The target was Jg15713 protein from Ditrysia, possibly a single domain of it: MESDAVETKQVADLAAISVQSRLLPFWRQVPRAWFVQFEAVVDPLKTSDDQKFRYVLQKLEPSDLQHVTDLLYDTPATDKYATIKRRPIKGGV

The starting binder was a nanobody (VHH), numbered here sequentially along the chain: DVQLQASGGGSVQAGGSLRLSCVASQNISDLIFMGWYRQVPGSQRERVALIVFDKPLYAGSVEGRFTISRDNAKNSIYLQMNNLKPEDSAVYYCRAYLSPDYWGQGTQVTVSS

A model of the two together, with the target as the first chain:
Amino acid sequence: MESDAVETKQVADLAAISVQSRLLPFWRQVPRAWFVQFEAVVDPLKTSDDQKFRYVLQKLEPSDLQHVTDLLYDTPATDKYATIKRRPIKGGV
Amino acid sequence: DVQLQASGGGSVQAGGSLRLSCVASQNISDLIFMGWYRQVPGSQRERVALIVFDKPLYAGSVEGRFTISRDNAKNSIYLQMNNLKPEDSAVYYCRAYLSPDYWGQGTQVTVSS
């Protein structure tokens, strides 16, 4: 429906402001729980694959980003979020 | 399409410094990450540094000597290269990293011993 396309764009603009304020820094000690709360924020807003990937990257610390550098240098064309979610991003030790 | 213009290369003596700049033709301030790579003739391009929003990552061979930074107001990223060594001699490329990738024209860095 044509109204869905316009409404989706307007919701996406408002969602970007709202998502950044609601997202917490990555929980390297309990990454599964962090992704549960992340999805609770982004999935109701129909956040795109690319945008979810970018939000995850924004919440990772440099030490966590080092665990996914190959994915950053060679990012898949599709399923970016599922791919980074599956990576073993482990905190210290 | 994003167009990237790399500059700031040149010749320096070992121990010297250079600052590379990469200016993008479009706004890249949000959710896009960028990086620097280098290539010596006859070799594959190797990663040098990556910046994800405000968070830098470095190859081990340059950590502590190179600093990547971003200036969103100027739509640019930079690579400050200190304590340069002859093995740092290469063509340096900037990249705005998505699929497909966007590459700048290279800028030559030559470090004499």
């Amino acid at each position: 429906m044509e109204s869905d396309a316009v409404e989706t764009k307007q919701v996406a603009d408002l969602a970007a402001i709202s998502v950044q304020s609601r997202l917490l820094p990555f929980w390297r000690q309990v990454p599964r729980a962090w992704f549960v709360q992340f999805e609770a924020v982004v999935d109701p807003l129909k956040t795109s694959d690319d945008q979810k990937f970018r939000y995850v990257l924004q919440k990772l610390e440099p030490s966590d980003l080092q665990h996914v550098t190959d994915l950053l240098y060679d990012t898949p064309a599709t399923d970016k979020y599922a791919t980074i979610k599956r990576r073993p991003i482990k905190g210290g030790v | 399409d994003v167009q990237l213009q790399a500059s700031g290369g040149g010749s320096v003596q070992a121990g010297g410094s250079l600052r590379l700049s990469c200016v993008a033709s479009q706004n890249i301030s949000d959710l896009i990450f960028m990086g620097w790579y280098r290539q010596v003739p006859g070799s594959q391009r190797e990663r040098v540094a990556l910046i994800v929003f405000d968070k830098p990552l470095y190859a081990g061979s340059v950590e502590g000597r190179f600093t990547i930074s971003r200036d969103n107001a100027k739509n640019s990223i930079y690579l400050q290269m200190n304590n340069l060594k002859p093995e740092d001699s290469a063509v340096y490329y900037c990249r705005a990293y998505l699929s497909p990738d966007y590459w700048g024209q290279g800028t030559q860095v030559t470090v004499s011993s």

All structures and contacts were modeled, and every statement about binding is a prediction drawn from the modeled interface, with nothing measured.

The first candidate, F53N in CDR2, was predicted to be neutral. The binder's Phe53 had rested against target Leu57 and Gln58, and the smaller, polar Asn kept only Gln58. The ring's contact with the leucine therefore seemed dispensable here. The starting sequence remained the working design.

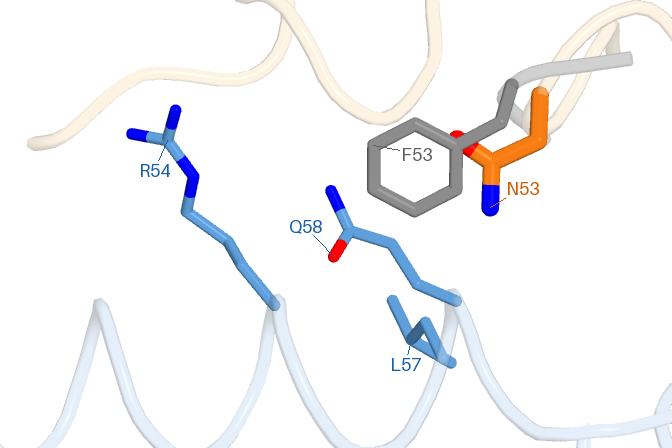
F53N near target Arg54, Leu57 and Gln58, with the old side chain in gray, the new one in orange and target residues in blue. These views use one predicted model apiece and draw its polar contacts as dashes; the text goes by what most predictions agree on, which may be fewer bonds.

L31R, L50Y and L57F together lowered predicted affinity, and the candidate could not be placed reliably on the target. In CDR2, Leu50 had lain against target Leu72 and Tyr73, and the binder's Leu57 against target Leu65. Aromatic rings may have crowded these contacts. Arg31 in CDR1 also put a positive charge where Leu31 had grazed target Arg54, so the cause was ambiguous.

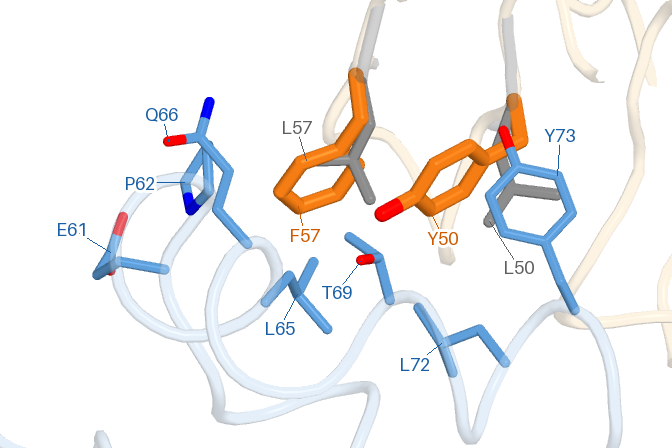
L57F and L50Y overlaid on the earlier pose, near target Leu65, Leu72 and Tyr73.

A candidate with S29L, I32V and Y97L underperformed in silico. No dependable binding mode emerged. In CDR1, Ser29 had lacked a stable contact and Ile32 had only brushed target Arg54, while Tyr97 in CDR3 had leaned on target Thr75. These sparse contacts did not explain the loss.

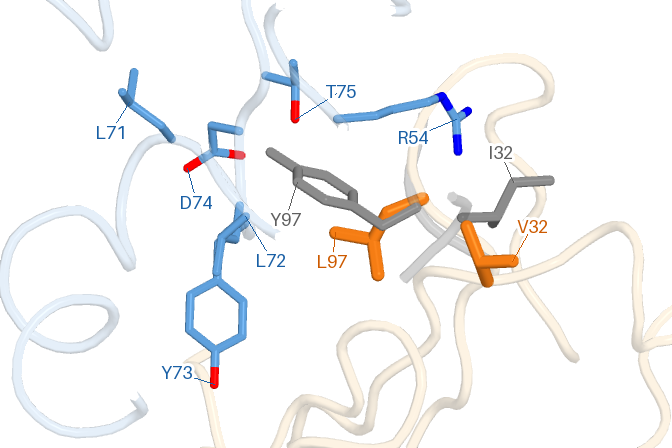
Y97L and I32V with target Arg54, Leu72, Tyr73 and Thr75.

Combining I32V and Y97L with L98D left predicted affinity about the same. Val32 settled against target Arg54 and Leu57, and Asp98 formed a salt bridge with Arg54, which Leu98 could not do. The backbone of the binder's Ala49 also hydrogen-bonded to target Tyr73. Leu97, however, only skimmed target Leu72, Tyr73 and Thr75, so gains and losses may have canceled. The working design stayed as it was.

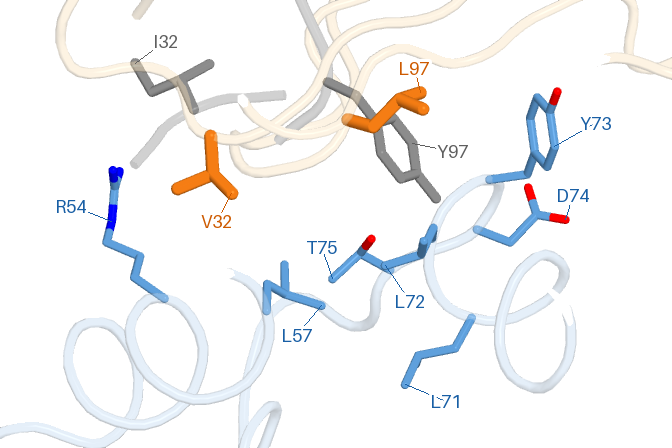
Y97L and I32V with target Arg54, Leu57, Leu72, Tyr73 and Thr75.

With I32V, P100R and D101T, predicted affinity was much higher. Val32 packed against target Arg54, which Ile32 had scarcely reached, but a similar contact had brought no net gain in the previous candidate. CDR3 positions 100 and 101 made no lasting target contact before or after. Removing a proline and a negative charge might have altered the loop's shape or electrostatics, although no single change could be credited. This became the working design.

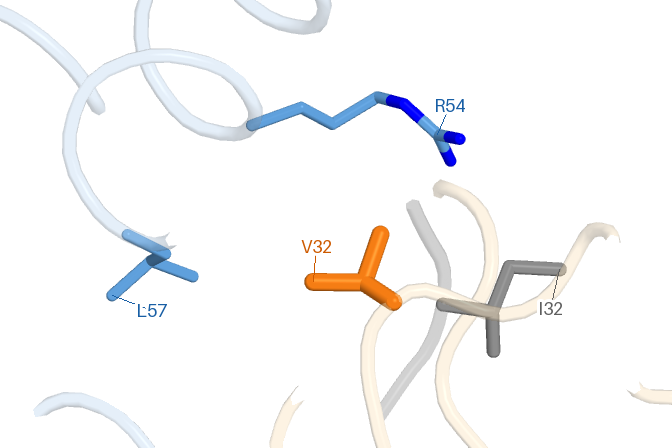
I32V beside target Arg54 and Leu57.

L50V, V52I and K55A, all in CDR2, were predicted to be strongly deleterious, and the modeled pose was uncertain. Lys55 had hydrogen-bonded to the backbone of target Leu57, Gln58 and Leu60 while lying against Pro62 and Leu65. Alanine has neither the reach nor the amino group for that role. The other changes reshaped side chains that had met target Leu72 and Leu65, and may have contributed.

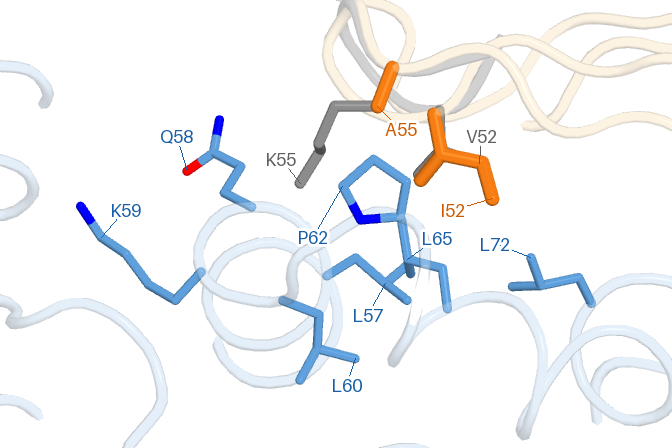
K55A and V52I overlaid on the earlier pose, near target Leu57, Gln58, Leu60, Pro62 and Leu65.

Adding S29L, Y97L and L98D raised predicted affinity. The backbones of the binder's Leu29 and Leu31 now hydrogen-bonded to target Arg54, and Val52 reached target Leu57, though Lys55 lost its bond to Gln58. Leu97 kept target Thr75 but gave up the tyrosine's packing on target Phe53 and its hydrogen bond to Lys80. Asp98 held no persistent contact, so the earlier salt bridge did not recur. A better-seated CDR1 was one possible explanation. All three changes had appeared in candidates that brought no gain, suggesting that context mattered, and all were now carried forward.

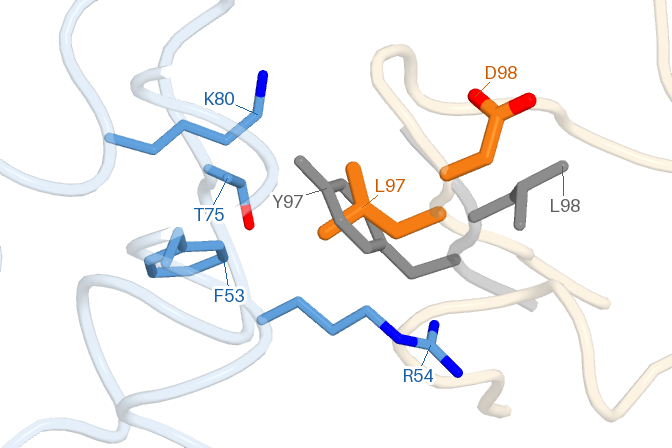
Y97L and L98D with target Phe53, Arg54, Thr75 and Lys80.

The single CDR1 change F33Y was predicted to be highly deleterious. Phe33 had sat against target Leu57 and Leu72. Tyr33 kept Leu72 and hydrogen-bonded to its backbone and to Thr75, but no longer touched Leu57. The binder also lost the bonds from Arg95 to target Thr75 and from Leu31 to target Arg54. The added hydroxyl apparently competed with Arg95, gaining its hydrogen bonds at the expense of existing ones.

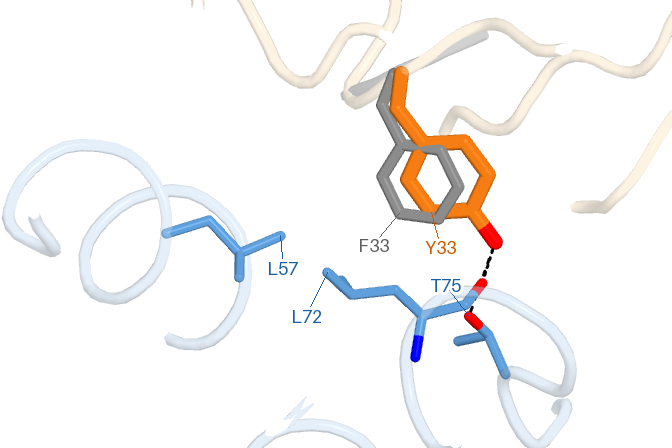
F33Y among target Leu57, Leu72 and Thr75.

Predicted affinity fell sharply with L50I, F53S and K55L, and no convincing complex was modeled. Leu55 retained a hydrocarbon chain but could not make the lysine's bonds to the backbone of target Leu57 and Leu60. Ser53 removed the ring that had covered target Arg54, Leu57 and Gln58, and Ile50 altered the branching beside target Leu72 and Tyr73. Since F53N had been tolerated earlier, the lost ring seemed a less likely cause than the lost lysine.

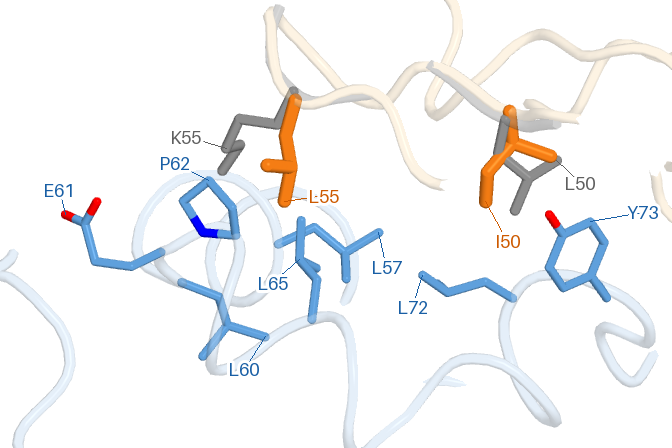
K55L and L50I overlaid on the earlier pose, near target Leu60, Pro62, Leu65, Leu72 and Tyr73.

L97S alone underperformed by a wide margin in silico. Leu97 had packed on target Thr75, whereas serine made no sustained contact. Lys55 regained its bond to the backbone of target Gln58, but this did not compensate. Both tyrosine and leucine had been able to reach Thr75, suggesting that position 97 needed enough nonpolar bulk to span the gap.

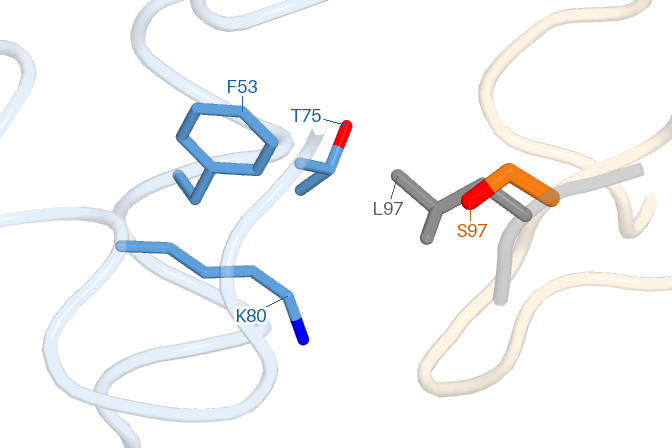
L97S with target Phe53, Thr75 and Lys80.

The candidate bearing F33W, L50F and K55V had much lower predicted affinity, and its placement was unresolved. Phe33 and Leu50 had both contacted target Leu72, so enlarging them together may have overfilled that region. Val55 also removed the amino group that had bonded to the backbone of target Leu57 and Leu60. Either effect could have accounted for the result.

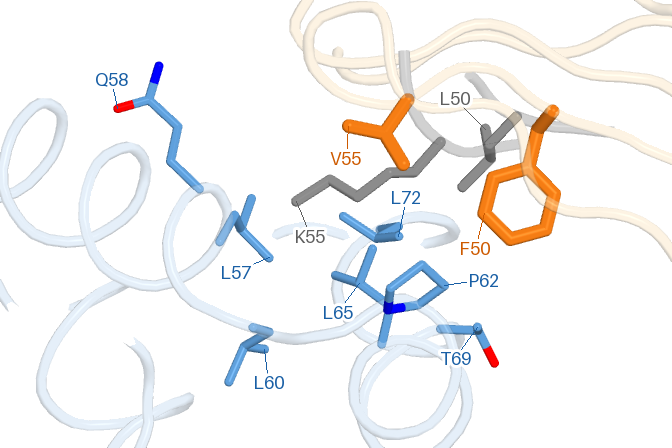
K55V and L50F with target Leu57, Leu60, Pro62, Leu65 and Leu72.

F53V, K55V and L57I were likewise predicted to be strongly deleterious, without a trustworthy pose. All three put short, β-branched side chains into CDR2. The original residues had covered a stretch of the target from Arg54 to Leu65, with Lys55 supplying hydrogen bonds to its backbone. The replacements were all hydrophobic, but probably lacked the reach and polar chemistry to do the same.

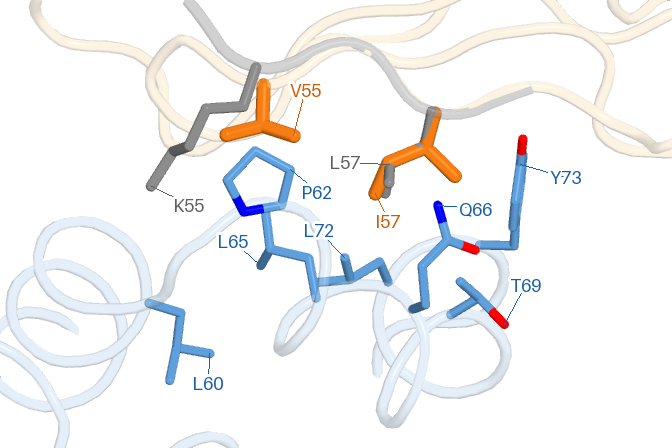
K55V and L57I overlaid on the earlier pose, near target Leu60, Pro62 and Leu65.

In CDR3, R95F, L97W and S99N brought a large drop in predicted affinity. The model found no clear way to dock this candidate. Arg95 had hydrogen-bonded to the backbone of target Leu72 and Tyr73 and to Thr75, which a phenyl ring cannot do. Trp97 added bulk where leucine had met Thr75. Ser99 had bonded to target Lys80 through its backbone, which Asn could in principle still do. Loss of the arginine was a plausible cause, though it was not tested separately.

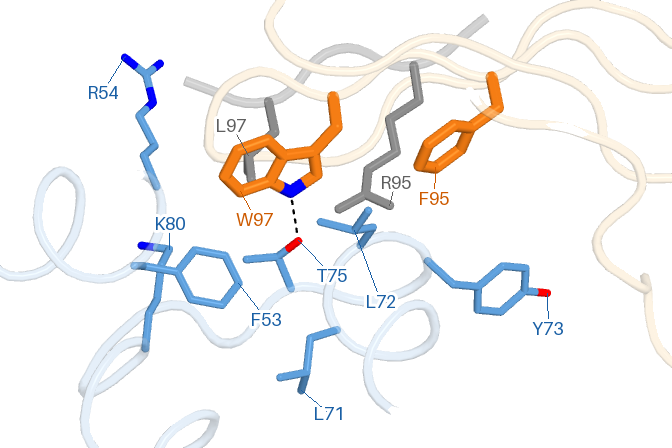
L97W and R95F with target Leu72, Tyr73, Thr75 and Lys80.

A candidate carrying L31N, F53P and Y58F fell far below the working design in silico and had no well-defined pose. The backbone of Leu31 had bonded to target Arg54, and the binder's Tyr58 had only glanced off target Tyr73. Proline removed the ring that had lain on target Arg54, Leu57 and Gln58. Unlike the tolerated Asn53, it also restricts the backbone and might have distorted CDR2 close to Lys55.

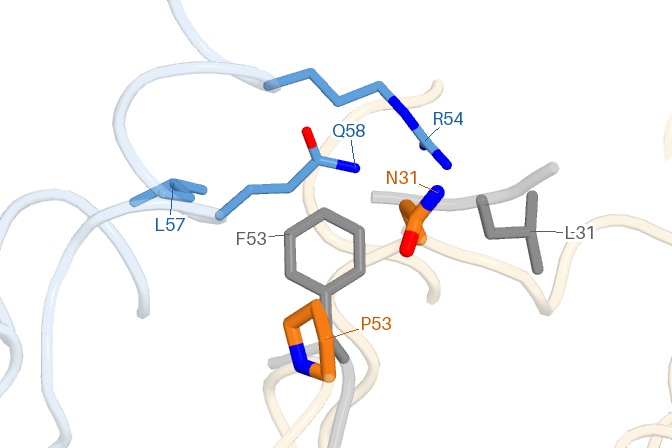
F53P and L31N overlaid on the earlier pose, near target Arg54, Leu57 and Gln58.

For V52A, K55D and L97Y, predicted affinity was far lower and the binding mode was in doubt. Ala52 shortened a side chain that had touched target Leu57 and Leu65. Asp55 put a negative charge where lysine had bonded to the target backbone, presumably to carbonyl oxygens that would repel it. Tyr97 had been compatible with target Thr75 in earlier working designs, so the CDR2 changes were the likelier cause.

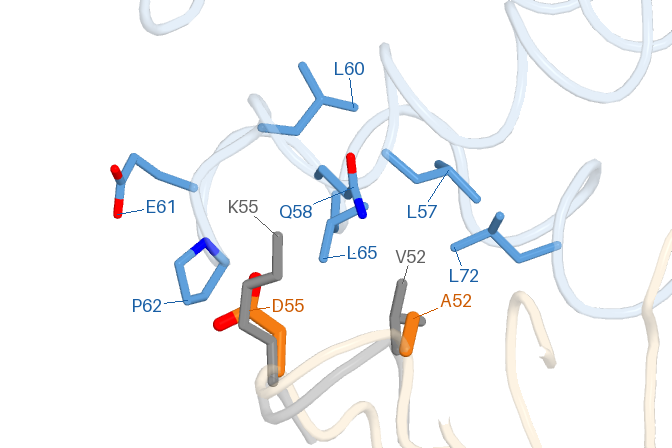
K55D and V52A overlaid on the earlier pose, near target Leu57, Leu60, Pro62 and Leu65.

F33L on its own was predicted to be beneficial. Leu33 kept the contact with target Leu72 but not the one phenylalanine had made with target Leu57, and the Leu31 backbone lost its bond to target Arg54. The contacts alone therefore did not explain the gain. Taken with F33Y, the result suggested that this site preferred a compact, nonpolar side chain that left room for Arg95. The change was kept in the working design.

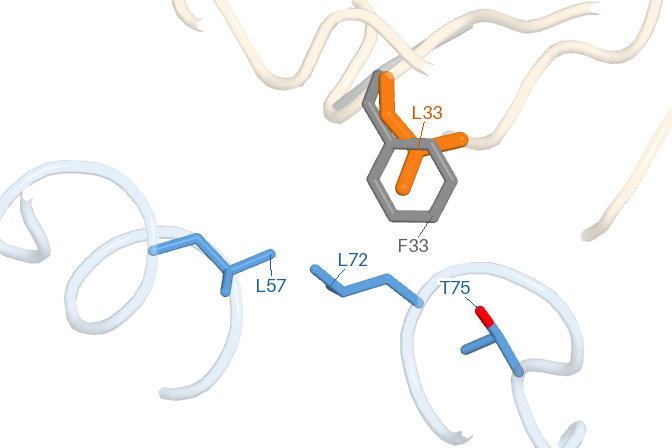
F33L among target Leu57, Leu72 and Thr75.

L31Q, L57N and L97R were predicted to be severely deleterious, and no reliable complex formed in the model. Each replaced a leucine with a polar or charged residue. Leu31 had been only marginally in contact with target Arg54, but the binder's Leu57 and Leu97 had packed on target Leu65 and Thr75. Losing those nonpolar surfaces may have been costly, in keeping with L97S.

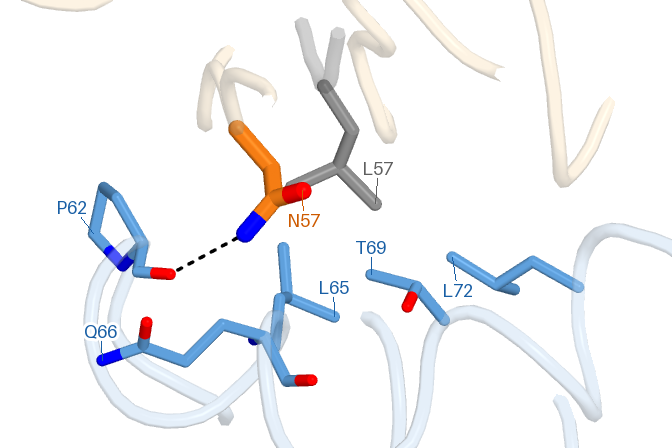
L57N near target Pro62, Leu65 and Thr69.

With L50P, the candidate underperformed in silico. Pro50 lost the leucine's hold on target Leu72 and Tyr73, and the surrounding contacts shifted. Framework Tyr37 lost its bond to the Tyr73 backbone, and Arg47 gave up packing on target Asp70 and Tyr73 for Thr69. The binder's Arg95 and Trp103 came to rest against Tyr73, but evidently did not make up the difference. Proline may also have strained the β-strand.

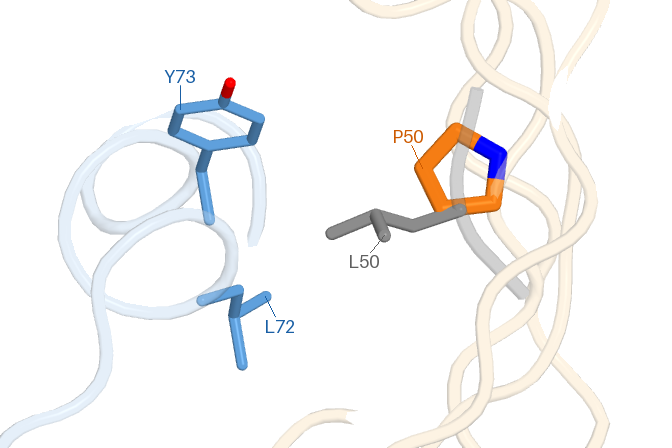
L50P beside target Leu72 and Tyr73.

The best design carried S29L, I32V, F33L, Y97L, L98D, P100R and D101T. It had a confidently modeled interface and far higher predicted affinity than the start: DVQLQASGGGSVQAGGSLRLSCVASQNILDLVLMGWYRQVPGSQRERVALIVFDKPLYAGSVEGRFTISRDNAKNSIYLQMNNLKPEDSAVYYCRALDSRTYWGQGTQVTVSS

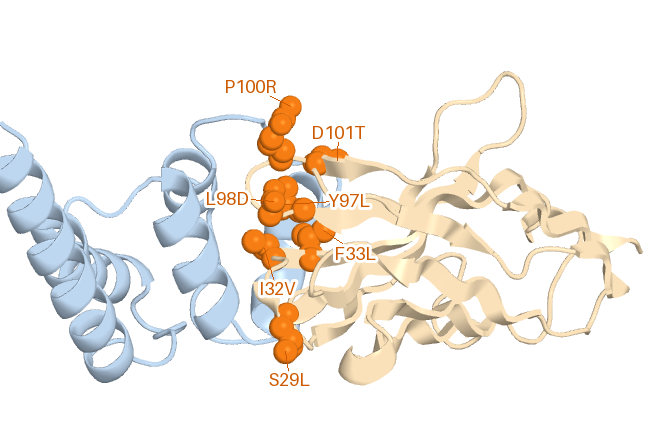
The final complex, with the target in pale blue, the binder in pale orange and side chains that differ from the start as orange spheres.

The predictions favored a binder that covered the target's helical, leucine-rich face with medium-sized nonpolar side chains. Leu33 and Leu50 met target Leu72, with Leu50 also on Tyr73. The binder's Val52 and Leu57 met target Leu65, and Leu97 covered Thr75. Single changes supported leucine at 33, 50 and 97 most directly, while position 53 tolerated Asn in the starting design.

Around that core, the models favored long, basic side chains able to donate hydrogen bonds. Lys55 reached the backbone of target Leu57 and Leu60, and Arg95 bonded to Thr75 and the backbone of Leu72 and Tyr73. Framework Arg47 paired with target Asp70 and Asp74, and Tyr37 held Tyr73, though neither was varied. At the edges, Val32 and the backbone of Leu29 and Asp30 engaged target Arg54, while Ser99 contacted target Asp50 and Lys80. Asp98, Arg100 and Thr101 arrived in beneficial sets of changes but had no clear contact role.

The predictions argued against tyrosine at 33, proline at 50 and serine at 97. Every candidate that replaced Lys55, or put a ring at 50 or 95, also fared poorly in silico, although always alongside other changes. Extra contacts did not reliably raise predicted affinity, and the models appeared to favor a close nonpolar fit that preserved the hydrogen bonds of Lys55 and Arg95.